# Editing a minibinder against a TlpA family reductase

The target is a TlpA family protein disulfide reductase from Actinomycetota.

Target sequence: MLKRSLILLFVLAACAGPAADAGDPSGAVRGDLPQISFEEFEAILTGLEKPAVVNVWASWCIPCRAEAPLLNAAFERYGDQVVFIGVDVQDTQAGAREFLDEFGLPFVHYFDPNRDIANKLGGFGVPNTFFFAPGGELINSHLGILDERTLALNIDELLNLSP

Starting binder: VDEFEKKLLSLAKGKGYNKPYLKKLKKLGKNPKYKKFYEEEIKNNPEEYEVYVKIYMKVFGFTKKEAEKLMLVTYASKYLQLNR

The predicted pose of the binder on its target:
């Protein structure tokens, strides 16, 4: 049911070798980022048994570049407890791949060039970060660059709502 | 020499964000097609513009004039990305 099985396959495939590995949907073999409808995105969130952090970004966004190391560190620390999802807006596939090649962020990223997903999540501009409880309830959002304290507080709140 | 350029290079230092790139963006800033794009971005997305200015001022310590100048750099980078 959950599209999170793609992440698990990616991890297993990484052990098989680079050339045969289509890898992470966001960047392995470094093909295009997957593009899905908001309905499909919403179904992913509602199907999660873990809380989610959804980060809306663009490769040309200077504050997003400054924030990326913080998100990478948070994924390393919390990625077993929290699902991280990127939403790349108003961008090109090449720009998005170059951004991910530079900063890592080894979690799924969806291509949203027309803001079909991001507009439904609410808001305008990047970076924008949304914090979802298990099952897809929006708990909080943060427009603009996150700092470590703000991110940790929001994640701790999400984890307190998780069984 | 230029304190604004030092701040900008420090903030955006990374892949491809260097002095040659800044020179390219400054040259683009004089291009009429980019100027029209820049004006339309602000007109159509004024809240987004204000968010960026606030981030540049409050988080990165730019003056308002510097933050607005940095918006030219930000939108020039967007323009180049979308027209590649």
């Amino acid at each position: 049911m959950l599209k999170r099985s793609l992440i698990l396959l990616f991890v297993l495939a990484a052990c098989a070798g680079p050339a045969a590995d289509a890898g992470d949907p966001s960047g392995a073999v470094r093909g295009d980022l997957p593009q899905i409808s908001f309905e499909e995105f919403e179904a992913i969130l509602t199907g999660l048994e873990k809380p989610a952090v959804v980060n809306v970004w663009a490769s040309w966004c200077i504050p997003c570049r400054a924030e990326a190391p913080l998100l990478n560190a948070a994924f390393e620390r919390y990625g077993d407890q929290v699902v991280f999802i990127g939403v790349d807006v108003q961008d090109t596939q090449a720009g998005a791949r170059e951004f991910l090649d530079e900063f890592g962020l080894p979690f799924v990223h969806y291509f949203d060039p027309n803001r079909d997903i991001a507009n439904k999540l609410g808001g305008f501009g990047v970076p924008n970060t949304f914090f979802f409880a298990p099952g897809g309830e929006l708990i909080n959002s943060h427009l603009g660059i996150l700092d470590e304290r703000t991110l940790a507080l929001n994640i701790d709140e999400l984890l307190n709502l998780s069984p | 020499v230029d304190e604004f350029e030092k701040k900008l290079l420090s903030l955006a230092k990374g892949k491809g964000y260097n002095k040659p790139y800044l020179k390219k963006l400054k040259k683009l800033g004089k291009n009429p097609k980019y100027k029209k794009f820049y004006e339309e971005e602000i007109k159509n997305n004024p809240e987004e513009y204000e968010v960026y200015v606030k981030i540049y001022m409050k988080v990165f310590g730019f003056t308002k004039k510097e933050a607005e100048k940095l918006m030219l750099v930000t939108y020039a980078s967007k323009y180049l990305q979308l027209n590649r």

All structures and binding effects here are computational predictions, with no experimental measurements behind them.

## 1. K78R

K78R is predicted to impair binding relative to the starting binder, which serves as the parent sequence. In the binder's fifth helix, K78 lies against target W60 and Q90. Arginine keeps the charge, but its broader tip may fit less well there. The variant cannot be placed reliably on the target, so its contacts are unknown.

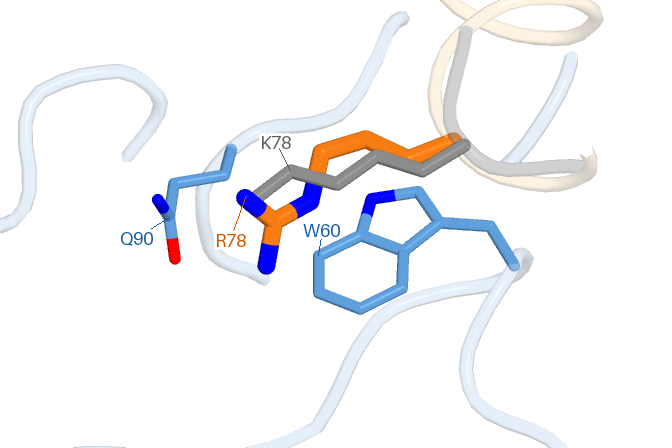
K78R near target W60 and Q90, with the old side chain gray, the new one orange and target residues blue. The close-ups each come from a single predicted structure, whose polar contacts are dashed; the text goes by what most predictions agree on, which may be fewer bonds.

## 2. Y34F and V73S

This variant is expected to be a weaker binder. Binder Y34, in the third helix, has no consistent target contact, while V73, in the fifth, only grazes target I62. Neither those contacts nor the variant's uncertain placement explain the result.

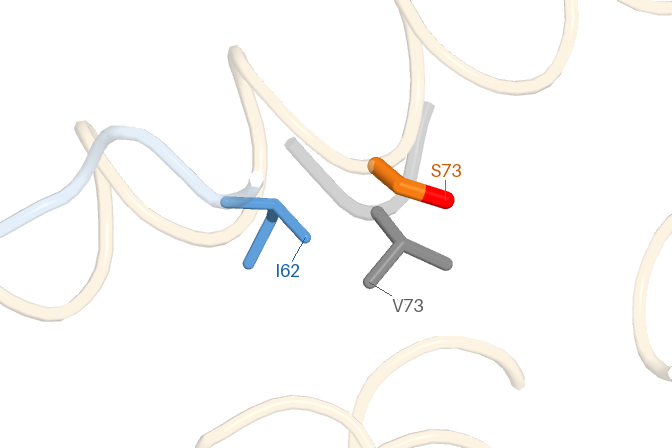
V73S beside target I62.

## 3. E47W

The prediction for E47W is impaired binding. Binder E47, in the fourth helix, rests against target F124. Tryptophan might seem a natural aromatic partner, but no dependable binding arrangement emerges. Its bulk or the lost charge may be responsible.

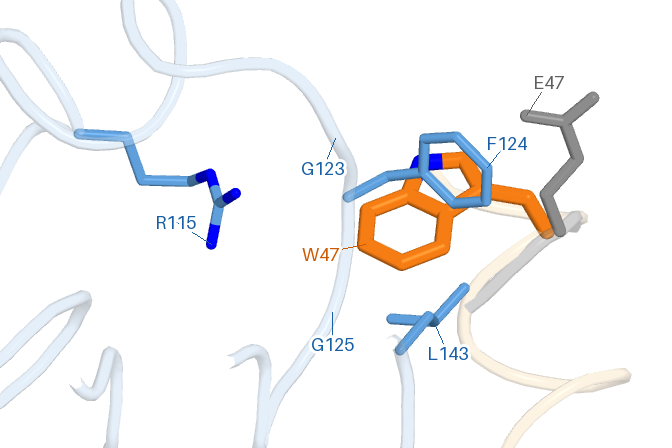
E47W, overlaid on the parent's pose, near target F124, G125 and L143.

## 4. Q81R

Q81R is expected to make a much weaker binder. In the fifth helix, binder Q81 lies against target W60 and hydrogen-bonds to T92. The variant's position is unresolved, but a long, charged arginine may be hard to accommodate here.

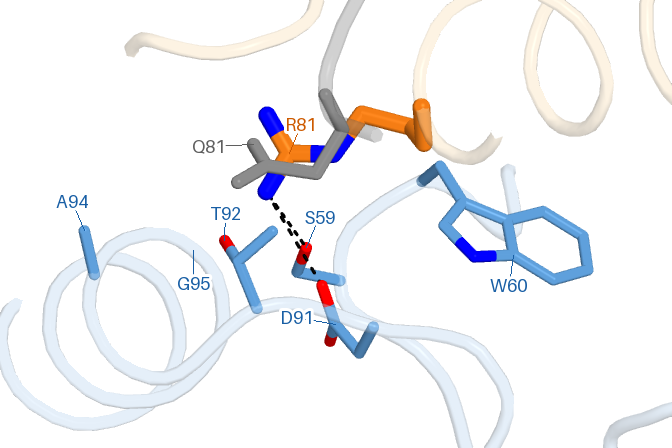
Q81R near target S59, W60 and T92.

## 5. E48R and L70V

Together, these edits are predicted to impair binding. Binder E48, in the fourth helix, meets target G125, and L70, in the fifth, brushes I62. One edit reverses a charge and the other shortens a hydrophobic side chain. Either could matter, and the new contacts are uncertain.

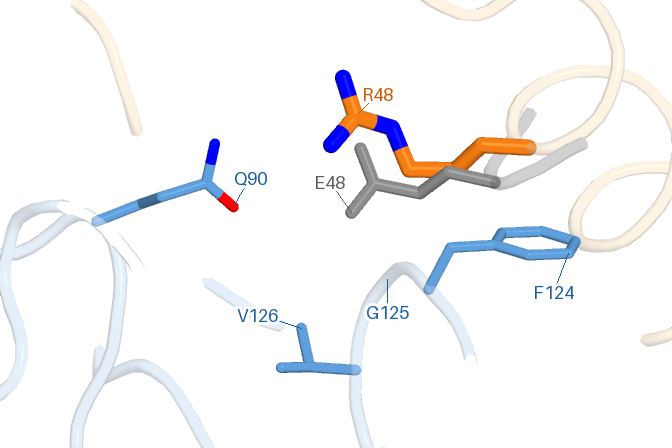
E48R near target F124, G125 and V126.

## 6. K78Q and R84K

A weaker binder is expected from this pair. Glutamine removes the binder's charge beside target W60 and Q90. At the binder's end, R84 forms a salt bridge with target E98, which the shorter lysine might reach less easily. No trustworthy model of the complex helps separate these effects.

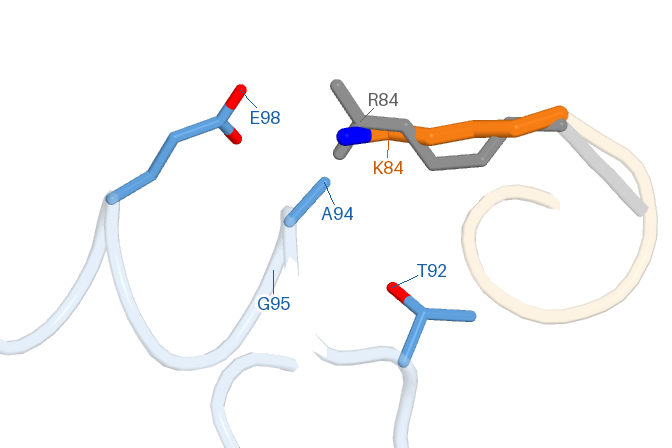
R84K, overlaid on the parent's pose, near target T92 and E98.

## 7. Q81L

Q81L is predicted to impair binding severely. Leucine cannot make binder Q81's hydrogen bond to target T92, and it branches where glutamine's chain is still slender. A poor fit beside target W60 is plausible, though the variant's placement is too uncertain to tell.

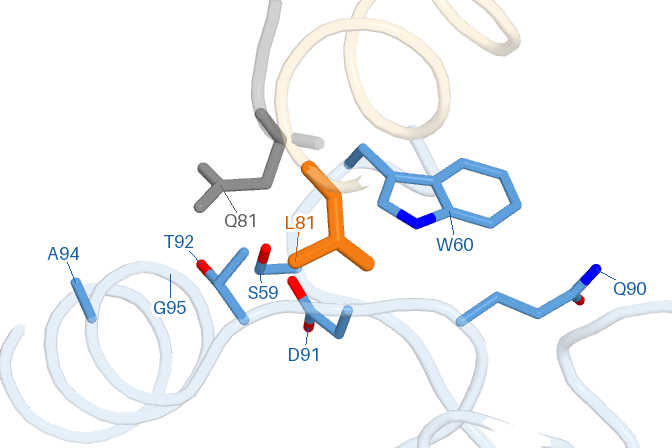
Q81L, overlaid on the parent's pose, near target W60 and T92.

## 8. E47L and F60L

This combination is expected to be a weaker binder. Besides replacing the glutamate next to target F124, it removes the ring of binder F60, which contacts target A66 and I145 from the fourth helix. Leucine may fill that space less fully, but the binding arrangement is unclear and either edit could be responsible.

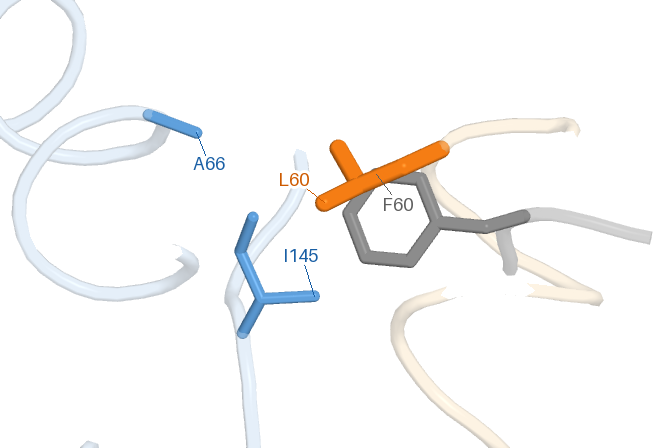
F60L beside target A66 and I145.

## 9. L11F and E47Y

These substitutions are predicted to impair binding. Binder L11, in the first helix, sits against target I62, where phenylalanine would need more room. Tyrosine again puts a ring beside target F124. The variant finds no convincing position, leaving each edit's share unknown.

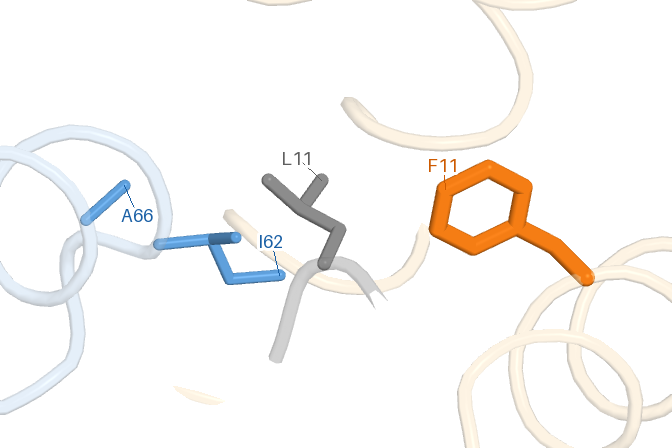
L11F, overlaid on the parent's pose, near target I62 and A66.

## 10. K15R and E47W

Here a much weaker binder is expected. Binder K15, in a loop, hydrogen-bonds to target E102 through its backbone, which arginine could also do. The drop exceeds that for E47W alone, suggesting an added cost from K15R, but the uncertain complex offers no explanation.

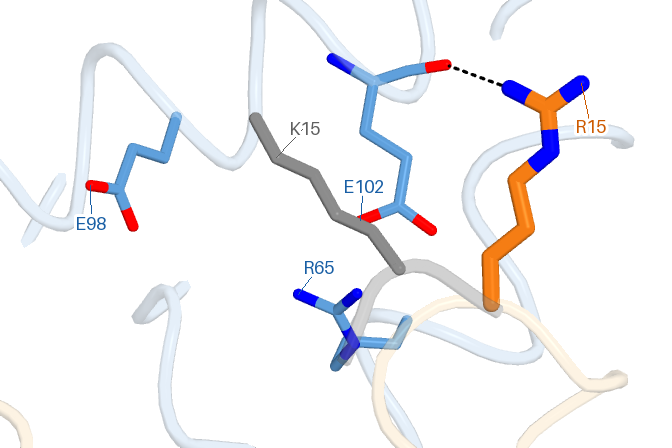
K15R near target R65, E98 and E102.

## 11. Y52K

Y52K is predicted to impair binding sharply. From the fourth helix, binder Y52 contacts target P63 and V126 and hydrogen-bonds to the V126 backbone. Lysine replaces a rigid ring and hydroxyl with a flexible, charged chain, probably a poor match for these nonpolar residues. Its own contacts cannot be established.

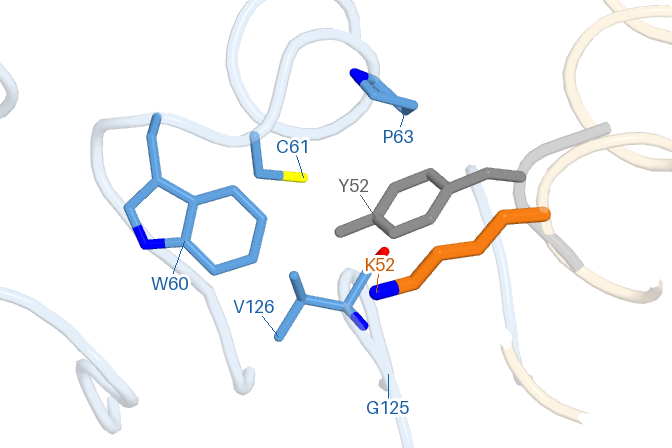
Y52K, overlaid on the parent's pose, near target P63 and V126.

## 12. L82I

With L82I, the variant is expected to be a far weaker binder. Binder L82, in the fifth helix, leans on target D91. Isoleucine branches closer to the backbone, which could disturb the helix or its fit. That single contact hardly explains so large an effect, and the variant's placement is unreliable.

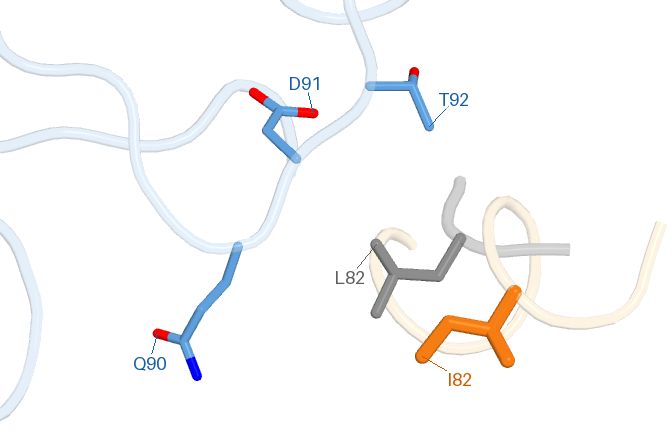
L82I, overlaid on the parent's pose, near target Q90, D91 and T92.

## 13. V73S

On its own, V73S is predicted to improve binding greatly, and this variant becomes the parent sequence. Serine, like valine, only skims target I62, so the contact changes lie elsewhere. Binder L8 gains contact with target I62, while L11 meets target A66 and forms a backbone-to-backbone hydrogen bond with it. Binder Y52 and I55 lose target P63, and F60 loses A66.

The smaller side chain may let the helices settle differently. Variant 2 also contained V73S, so Y34F may have masked its benefit.

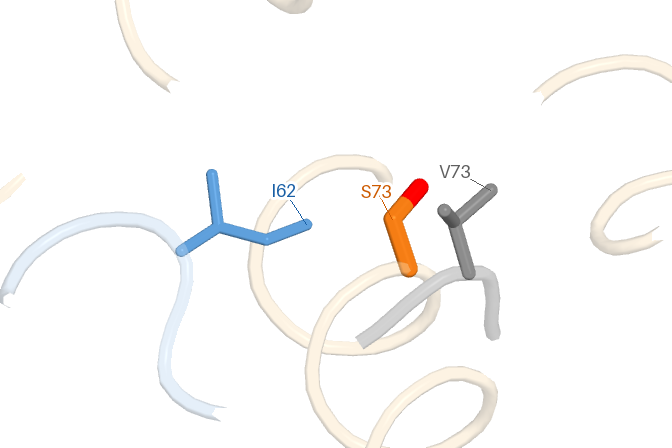
V73S next to target I62.

## 14. L11R and L70A

Against the new parent sequence, this pair is expected to be a much weaker binder. Binder L11 now contacts target A66, and L70 rests on I62. Adding a charge at one site and trimming the other may both undermine hydrophobic packing, though the variant cannot be positioned with confidence.

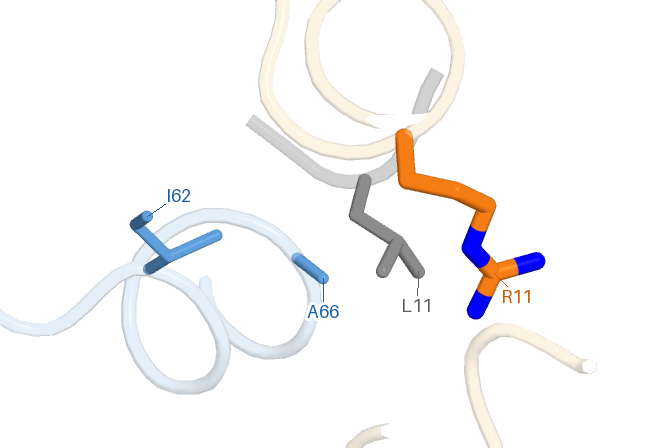
L11R near target I62 and A66.

## 15. K78R

In the V73S background, K78R is predicted to impair binding substantially. Arginine keeps lysine's contact with target W60, but the binder shifts. Binder G16 gains a backbone hydrogen bond to target R65, and Y17 meets A66 and bonds to the I62 backbone. The L8 and L11 contacts gained with V73S disappear, a loss that may outweigh those additions.

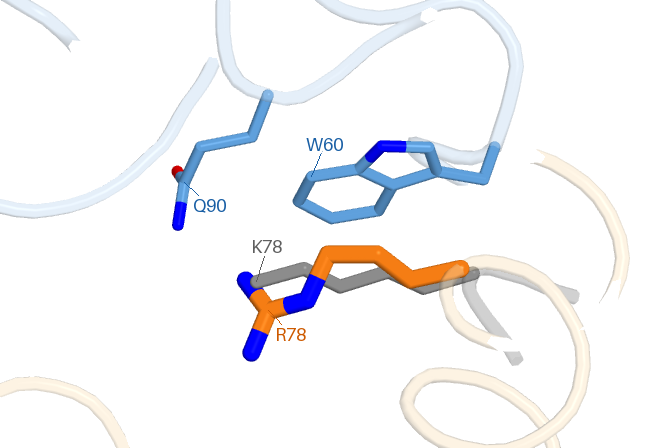
K78R beside target W60 and Q90.

## 16. L70F and Q81V

This variant is expected to be a stronger binder, and it becomes the parent sequence. Binder F70 keeps leucine's contact with target I62 and also reaches P63. V81 stays against target W60 but gives up glutamine's hydrogen bonds to S59 and T92. Binder A12 gains target I62, while Y17 loses I62, I55 loses G144, and S77 loses its hydrogen bond to the W60 backbone.

The larger ring may cover the I62–P63 patch better, and compact valine may fit where arginine and leucine apparently do not. Neither edit is tested alone, so the credit belongs to the pair.

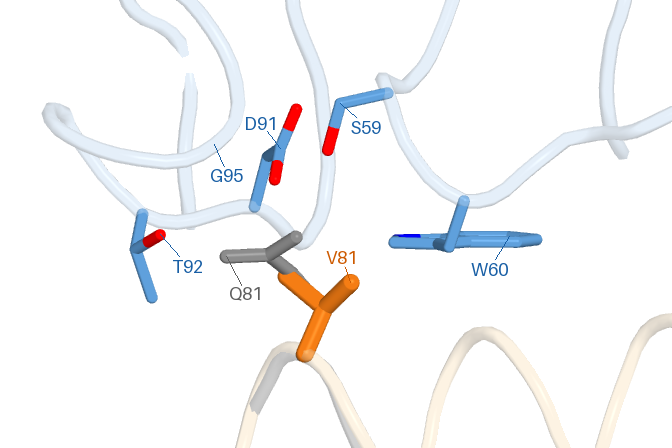
Q81V near target S59, W60 and T92.

## 17. Y56V

Y56V is predicted to impair binding heavily, so the parent sequence stays. Binder Y56, in the fourth helix, lies against target P63, whereas valine keeps no consistent target contact. Aromatic rings pack well on proline, and valine is probably too short to reach it.

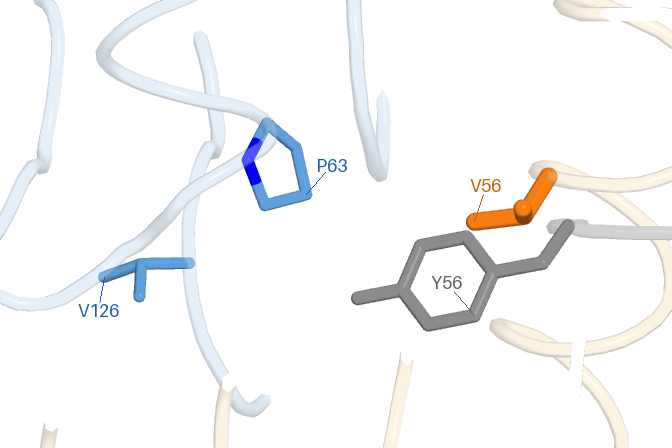
Y56V near target P63 and V126.

## What the predictions favor

The best design is variant 16, carrying L70F, V73S and Q81V. It is expected to be a much stronger binder than the starting sequence, and its interface is modelled with confidence.

Final binder: VDEFEKKLLSLAKGKGYNKPYLKKLKKLGKNPKYKKFYEEEIKNNPEEYEVYVKIYMKVFGFTKKEAEKFMLSTYASKYLVLNR

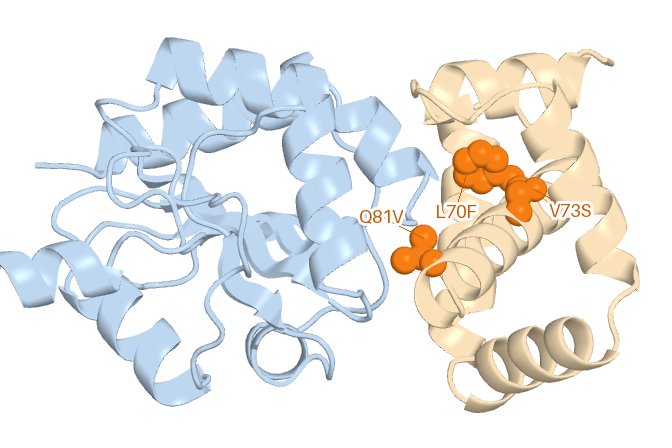
The final complex, with the target pale blue, the binder pale orange and side chains changed from the start as orange spheres.

The predictions favor hydrophobic coverage of target I62, P63 and A66, supplied by binder L8, L11, A12, Y56 and F70, with a small serine nearby at position 73. Binder Y52 lays its ring along target F124–V126, L143 and G144 and hydrogen-bonds to the target backbone. Binder I55, V59 and F60 provide nonpolar partners for target L143 and I145.

Around target W60, the favored arrangement uses binder T74, S77, K78 and a compact V81, the last supported only alongside F70. Binder L82 meets target D91, R84 supplies a positive partner for target E98, and the K15 backbone bonds to target E102.

The predictions argue against losing the binder's rings at 52 and 56, or introducing tryptophan at 47, arginine at 78, arginine or leucine at 81, or isoleucine at 82. Changes at 11, 48 and 60, and shorter side chains at 70, also fare poorly, but only as parts of pairs, so the evidence against them is less direct.